Mutating a minibinder against lupin acyl-coenzyme A thioesterase 13

The target is acyl-coenzyme A thioesterase 13 from Lupinus, possibly a single domain of it. Its sequence: MDDPSNVELNEIVTRDIEDGNVGDEFAASSLKGIRVIKAHKGFILCDFIVHNQVSDENGNWHVGAIATLVDIIGSTVSYTFTSYHQVTVDFSISYYSTAKVQEEVEVEAKVIGKKEKLSAAIVEIRKKENGELVALGKLWFSSTIRAAQPSKL

The site combines the edge of a beta sheet with neighbouring helices and loops. A 63-residue binder pairs a strand with that edge and rests two helices on the adjacent surface. Its starting sequence: MSDDEIRTYSIRFDPDDEDPPLAYLQLALRIAVLDGSAESFMRRLSPRSRREFRRLLRAYLRR

Predicted complex (target, then binder):
């Protein structure tokens, strides 16, 4: 039996991603045109077509824009699982190949673990045409806050 | 052969850092610096994002 608040949450995050209501202008530009294909607790699948605005001078999807998209989608999938605001504490990304302007990729994000205040997600990006791996992100998030850091010299 | 090389970058953030909410641009900056493509990345940004990127880059290089 589905929890109505979970269904409503997934619909809201889907709308925010597709409408560009994510972070600041740079974050929104990095995701412009993204479409959420499937979203549920701990899982998001998107389609994205690489645009000139996120590409380098050679027409390759820029590594900084890829990383931004990975962090946004990874943070979002973690939020669908935890329902808490979280901050990225560890970000790892591997780039396996490039994607050119006009190429379509699939972005798949999954929560892979949760331990106390931490959660972990993997974000996998593949070219839609042939399945070639473009990038793989591994992220850890901490729910907020904070005990004061111990004072030290 | 060593035709293609997988590039892997890892960044740790201090959860107690109370910097302003430009976290995504800061992430992109740190990745671009590690990749050696910060200048070319900055040229592709909107004027507003480029100004913020340049400000963040100066602060990062002072550390």

Nothing here is measured; every structure and outcome is computed. Each candidate is made from the best design so far and compared with it.

1. Binder Phe13, on the strand, lies against target Thr88 and Val89, while binder Leu45, in a loop, touches target Phe26. Is a candidate with F13H and L45I likely to gain or lose affinity? Prediction: Likely to lose it, so the starting design stays. His13 keeps the backbone hydrogen bond to Val89 but loses the packing, and Ile45 still meets Phe26. The smaller, more polar histidine may be responsible, though neither mutation is tested alone.

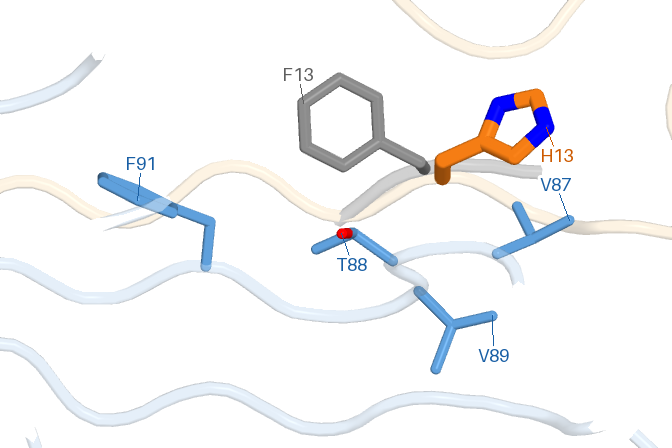
F13H beside target Thr88 and Val89, with the old side chain gray, the new one orange and target residues blue. The close-ups each come from a single predicted structure, whose polar contacts are dashed; the description keeps to bonds found in a majority of the models.

2. Binder Ile11, on the strand, shares a backbone hydrogen bond with target Phe91. Plainly, does I11V help or harm binding? Prediction: It harms it greatly and is dropped. The backbone bond survives, and binder Tyr24 gains a hydrogen bond to target Asp24, so the contacts do not explain the loss.

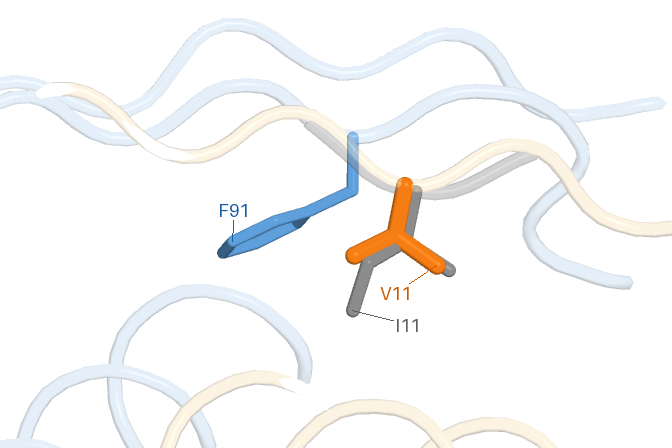
I11V beside target Phe91.

3. Binder Phe41, in the second helix, rests on target Phe26, His62 and Gly64. Does F41L compromise binding? Prediction: No, binding is about the same, and Phe41 stays. Leucine still touches Phe26 and His62, its backbone bonds to His62, and binder Ser40 gains a hydrogen bond to target Glu57. A nonpolar side chain without a ring seems sufficient here.

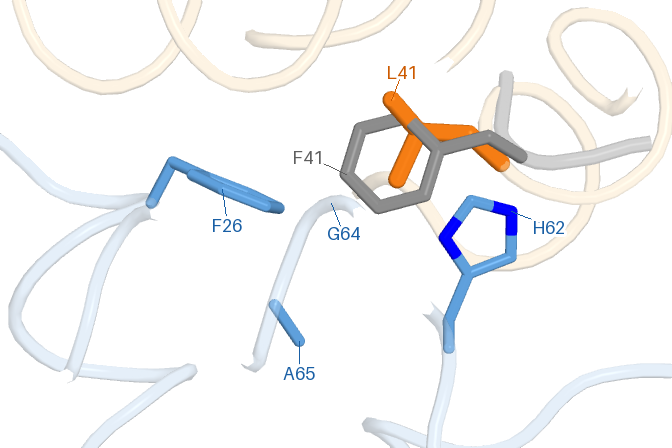
F41L among target Phe26, His62, Gly64 and Ala65.

4. Binder Ala28, in the first helix, sits against target Phe26 and Gly64; binder Ser37, in the second, hydrogen-bonds to target His62. How does binding shift, if at all, with A28V and S37P? Prediction: Sharply downward, and both are discarded. No reliable bound arrangement emerges. Valine may crowd a tight spot, and proline removes both a hydroxyl and a backbone NH, so either could contribute.

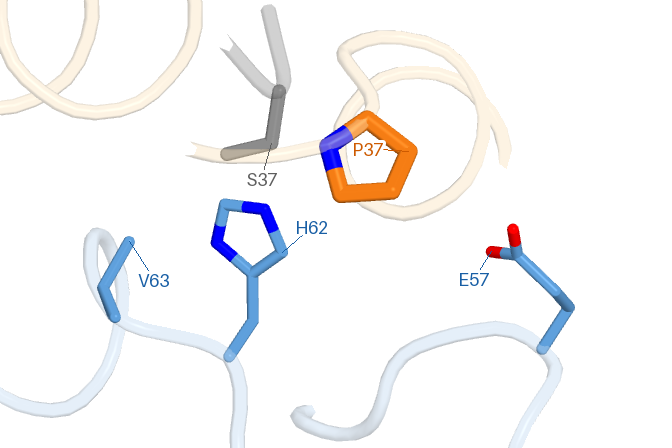
S37P, with the variant laid onto the earlier design's pose, near target Glu57, His62 and Val63.

5. Binder Phe13 covers target Thr88 and Val89, and binder Ser37 bonds to target His62. Would the binder bind better or worse after F13Y and S37A? Prediction: Worse, apparently, so neither is kept. Tyrosine preserves the phenylalanine's contacts, while alanine bonds to His62 only through its backbone. Losing the serine hydroxyl is a plausible cost, but the tyrosine cannot be cleared.

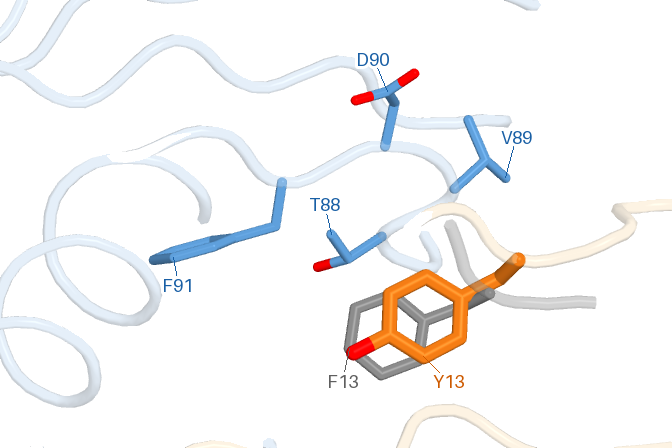
F13Y beside target Thr88, Val89, Asp90 and Phe91.

6. Binder Leu22, in the loop before the first helix, just grazes target Asp24. Is L22K likely to gain or lose affinity? Prediction: Likely neither, and it is not adopted. Lysine finds no lasting partner on the target, which may be why its positive charge brings no benefit despite the nearby aspartate.

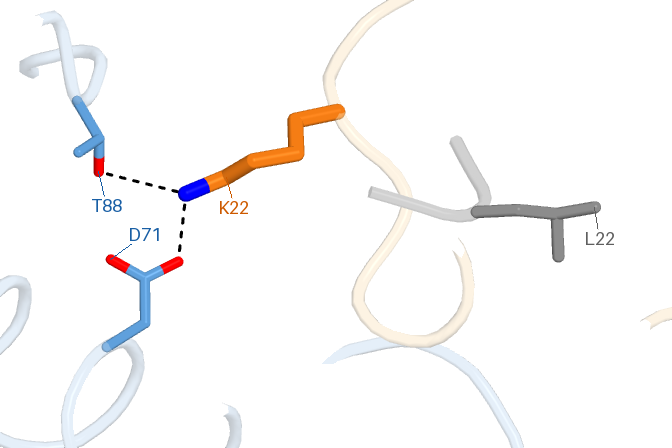
L22K, with the old binder laid onto the new pose, shown with target Asp71 and Thr88.

7. Binder Ile31, in the first helix, nestles against target Val63, Ala67 and Phe91. Does I31T help or harm binding? Prediction: It harms it severely, and isoleucine stays. Threonine keeps Val63 and reaches target Tyr95 but loses Ala67 and Phe91. A smaller, polar side chain probably fills this hydrophobic patch poorly.

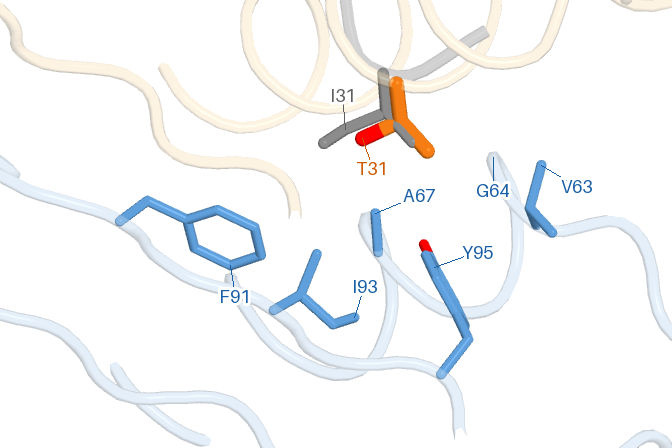
I31T among target Val63, Ala67, Phe91 and Tyr95.

8. At that same patch of target Val63, Ala67 and Phe91, does the binder mutation I31L compromise binding? Prediction: Yes, binding is compromised, and leucine is passed over. It touches target Tyr95 in place of those partners. Since leucine matches isoleucine in size and is also nonpolar, the shape of the side chain appears to matter.

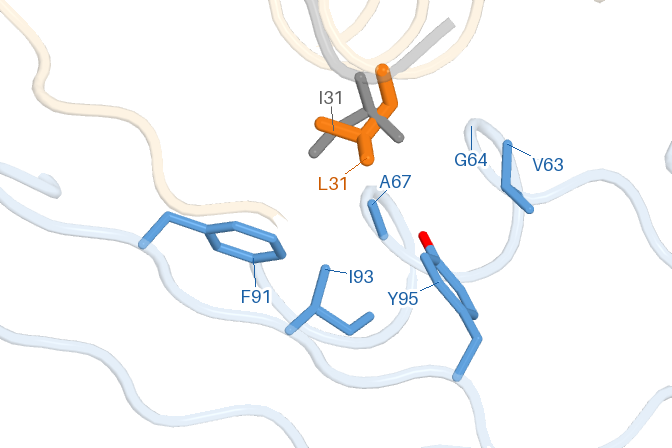
I31L among target Val63, Ala67, Phe91 and Tyr95.

9. In the binder's first helix, Ala28 meets target Phe26 and Gly64, and Asp35 leans on target Val63. Can you say how binding shifts with A28L and D35E? Prediction: Far downward, so both are dropped. The binder can no longer be placed with confidence. Crowding at position 28 would fit this and the valine result, though each involves a second mutation.

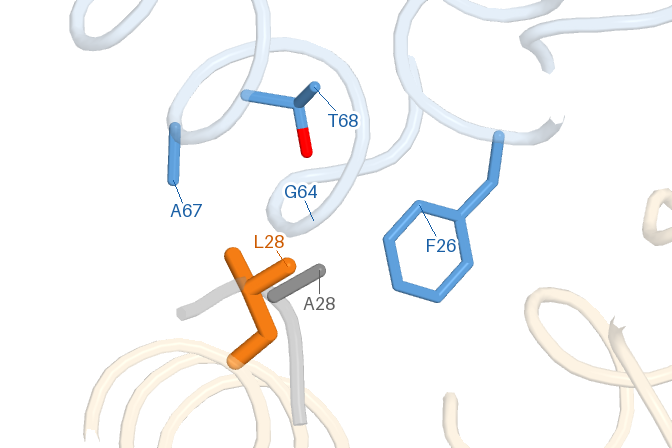
A28L among target Phe26, Gly64, Ala67 and Thr68.

10. Binder Arg7, early in the strand, pairs its backbone with target Tyr95. Would binding be better or worse after R7A? Prediction: Much worse, and arginine stays. The bound position becomes uncertain. Alanine could make the same backbone bond, so that contact does not account for the result.

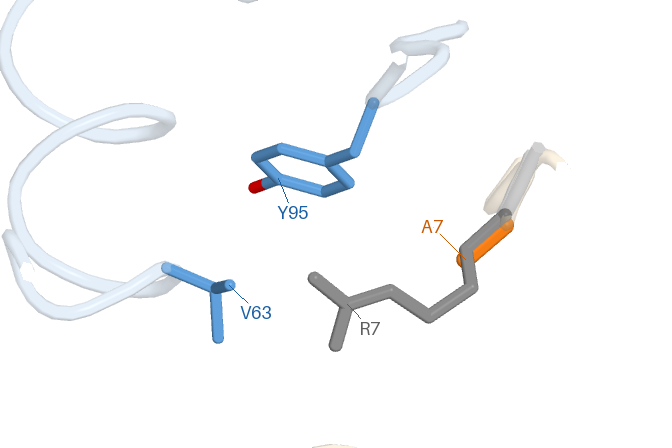
R7A near target Val63 and Tyr95.

11. Binder Ser46, in a loop, hydrogen-bonds to target Glu25; binder Ser49, in the third helix, brushes target Glu25 and Phe26. Is a candidate with S46R and S49Y likely to gain or lose affinity? Prediction: Affinity probably holds, and the serines remain. Arg46 forms a salt bridge with Glu25, Tyr49 lies against Glu25 and Phe26, and binder Ala23 adds a backbone bond to target Asp24. The cost of immobilizing larger side chains may offset these contacts.

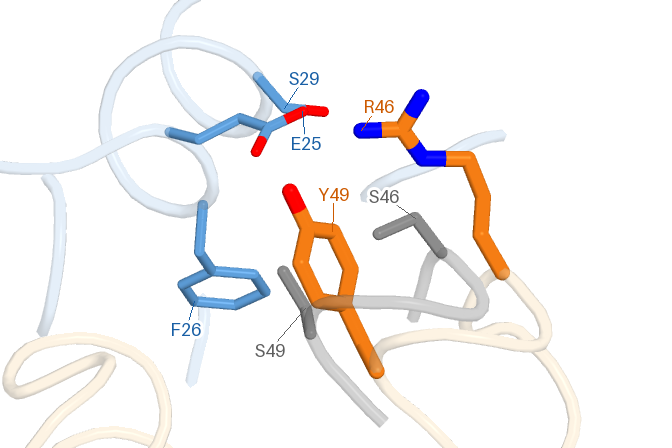
S46R and S49Y near target Glu25, Phe26 and Ser29.

12. Binder Arg12, on the strand, forms a salt bridge with target Asp90. Put simply, does R12K help or harm? Prediction: Neither, really, so arginine is retained. Lysine makes the same bridge, suggesting that either positive side chain serves.

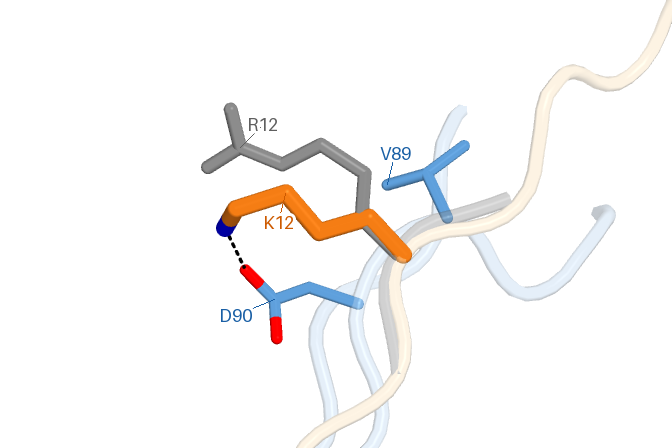
R12K beside target Val89 and Asp90.

13. Binder Leu25, in the first helix, touches target Phe26. Does L25W compromise binding? Prediction: Yes, and it is set aside. Tryptophan still meets Phe26, and binder Pro15 gains a backbone bond to target Arg146, but binder Tyr24 and Leu27 lose their packing against target Thr68 and Ala67, respectively. The bulky ring may nudge the helix out of place.

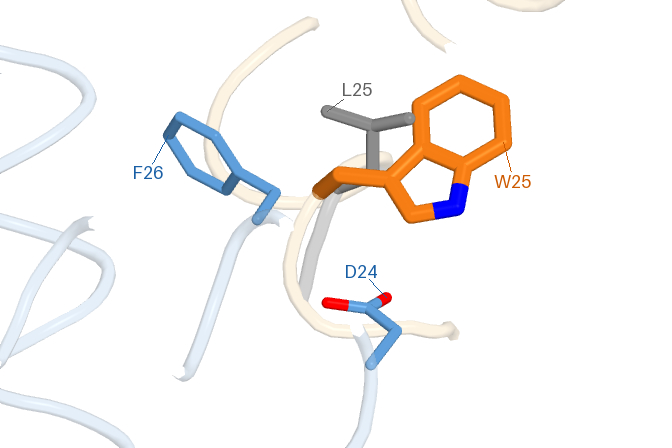
L25W beside target Asp24 and Phe26.

14. Binder Leu22 makes only glancing contact with target Asp24. How does binding shift, if at all, with L22N? Prediction: Upward, making this the best design so far. Asparagine likewise only skims Asp24, and binder Leu27 loses contact with target Ala67, leaving the gain unexplained by contacts. Asparagine may simply suit the loop's shape.

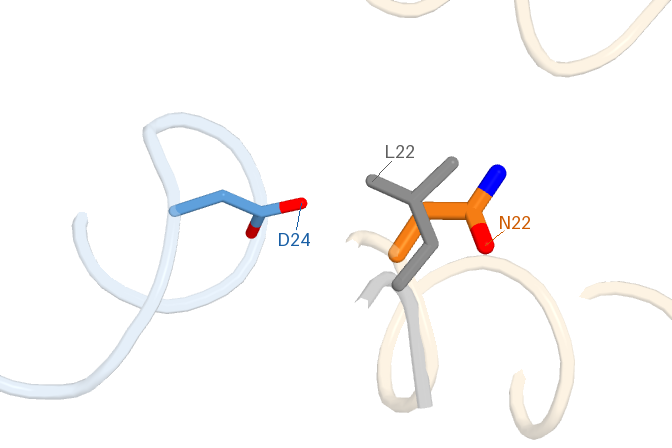
L22N near target Asp24.

15. Binder Arg44, in the second helix, hydrogen-bonds to the backbone of target Asn52 and Ser55 and touches target Asp56. Would the binder bind better or worse after R44E? Prediction: Neither, it should be similar, and Arg44 stays. Glutamate keeps the Asp56 contact, loses the hydrogen bonds and sits near the like charge of target Glu57. Exposure to water may soften both changes.

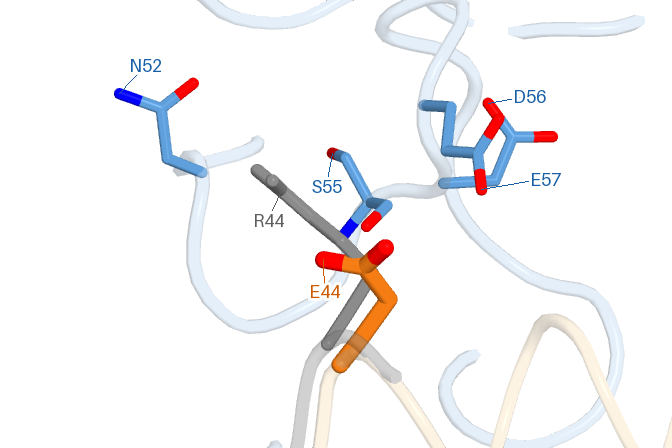
R44E near target Asn52, Ser55, Asp56 and Glu57.

16. Binder Ser37 holds target His62 through side chain and backbone, and binder Phe41 rests on target Phe26 and His62. Are S37Q and F41R together likely to gain or lose affinity? Prediction: Likely to lose a great deal, so neither is kept. No dependable complex emerges. Glutamine may be too long for the serine's place, and arginine brings charge to a spot where nonpolar side chains fit; their effects cannot be separated.

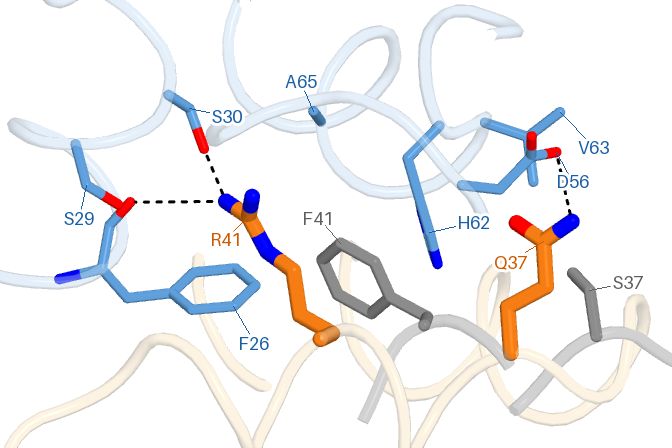
S37Q and F41R near target Phe26, Asp56, His62 and Val63.

17. Binder Leu25 and Ala28 both touch target Phe26, and Ala28 also meets target Gly64. Do L25W and A28T help or harm binding? Prediction: They harm it greatly and are discarded. Trp25 and binder Tyr24 gain hydrogen bonds to target Asp24, while Thr28 bonds to the Gly64 backbone but leaves Phe26. Binder Ser10 loses its bond to target Ser92, and binder Leu27 parts from target Asp71. Added bulk probably reseats the helix, at a cost the new bonds do not repay.

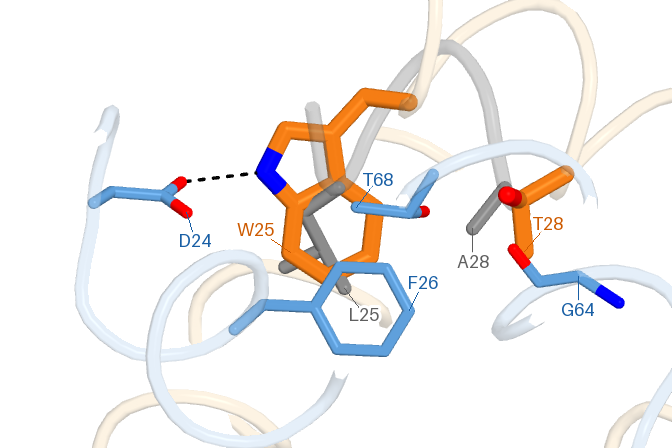
L25W and A28T among target Asp24, Phe26, Gly64 and Thr68.

18. Binder Ile11 pairs its backbone with target Phe91, while binder Glu18, in a loop, has no consistent target contact. Do I11V and E18N compromise binding? Prediction: They don't; they strengthen it, and both are carried forward. Val11 keeps the backbone bond, and Asn18 has no steady partner either. Binder Asp19 now bonds to target His85 and touches target Val87, and binder Tyr24 trades a backbone bond to target Thr68 for a hydrogen bond to target Ser75. Since I11V alone fares badly in the starting design, its effect seems to depend on context, perhaps a loop reshaped by Asn18 or Asn22.

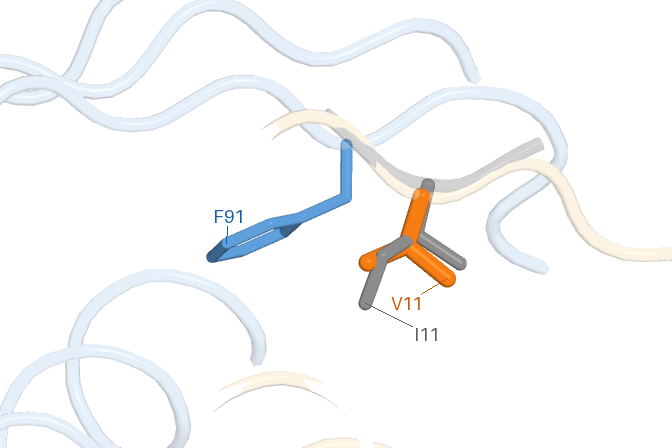
I11V next to target Phe91.

The best design overall carries I11V, E18N and L22N. It is predicted to bind far better than the start, with a confidently modelled interface. Its sequence: MSDDEIRTYSVRFDPDDNDPPNAYLQLALRIAVLDGSAESFMRRLSPRSRREFRRLLRAYLRR

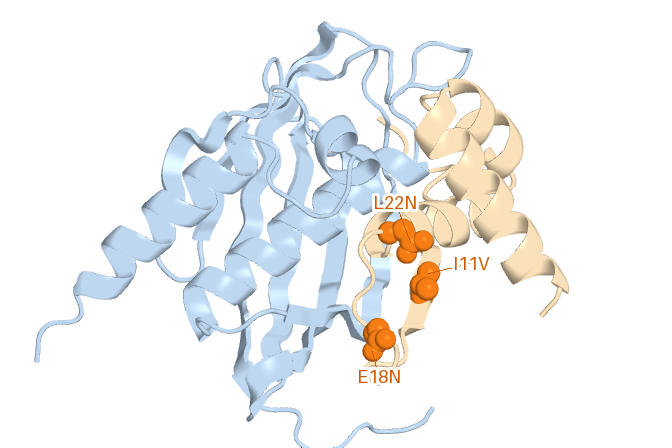
The whole final complex, with the target pale blue, the binder pale orange and side chains that differ from the start as orange spheres.

What does this target want from a binder? The predictions favor a strand whose positions 7, 9, 11 and 13 pair with the backbone of target Tyr95, Ile93, Phe91 and Val89. Along it, they favor arginine at 7, accept arginine or lysine at 12 opposite target Asp90, and probably prefer phenylalanine at 13.

On the binder's helices, they favor a close nonpolar fit around target Phe26, Val63, Gly64 and Phe91: leucine at 25, isoleucine at 31, and phenylalanine or leucine at 41. Binder Tyr24 makes broad contact, though no substitute is tested. A small Ala28 and a hydrogen-bonding Ser37 facing target His62 look worth keeping, on evidence from paired mutations only.

The predicted gains come with asparagines in the loop between the strand and the first helix, and Val11 is favored only in their company. The predictions argue against extra bulk at 25 or 28, a polar or differently branched residue at 31, and alanine at 7. Extra contacts near target Glu25 bring no predicted gain in themselves.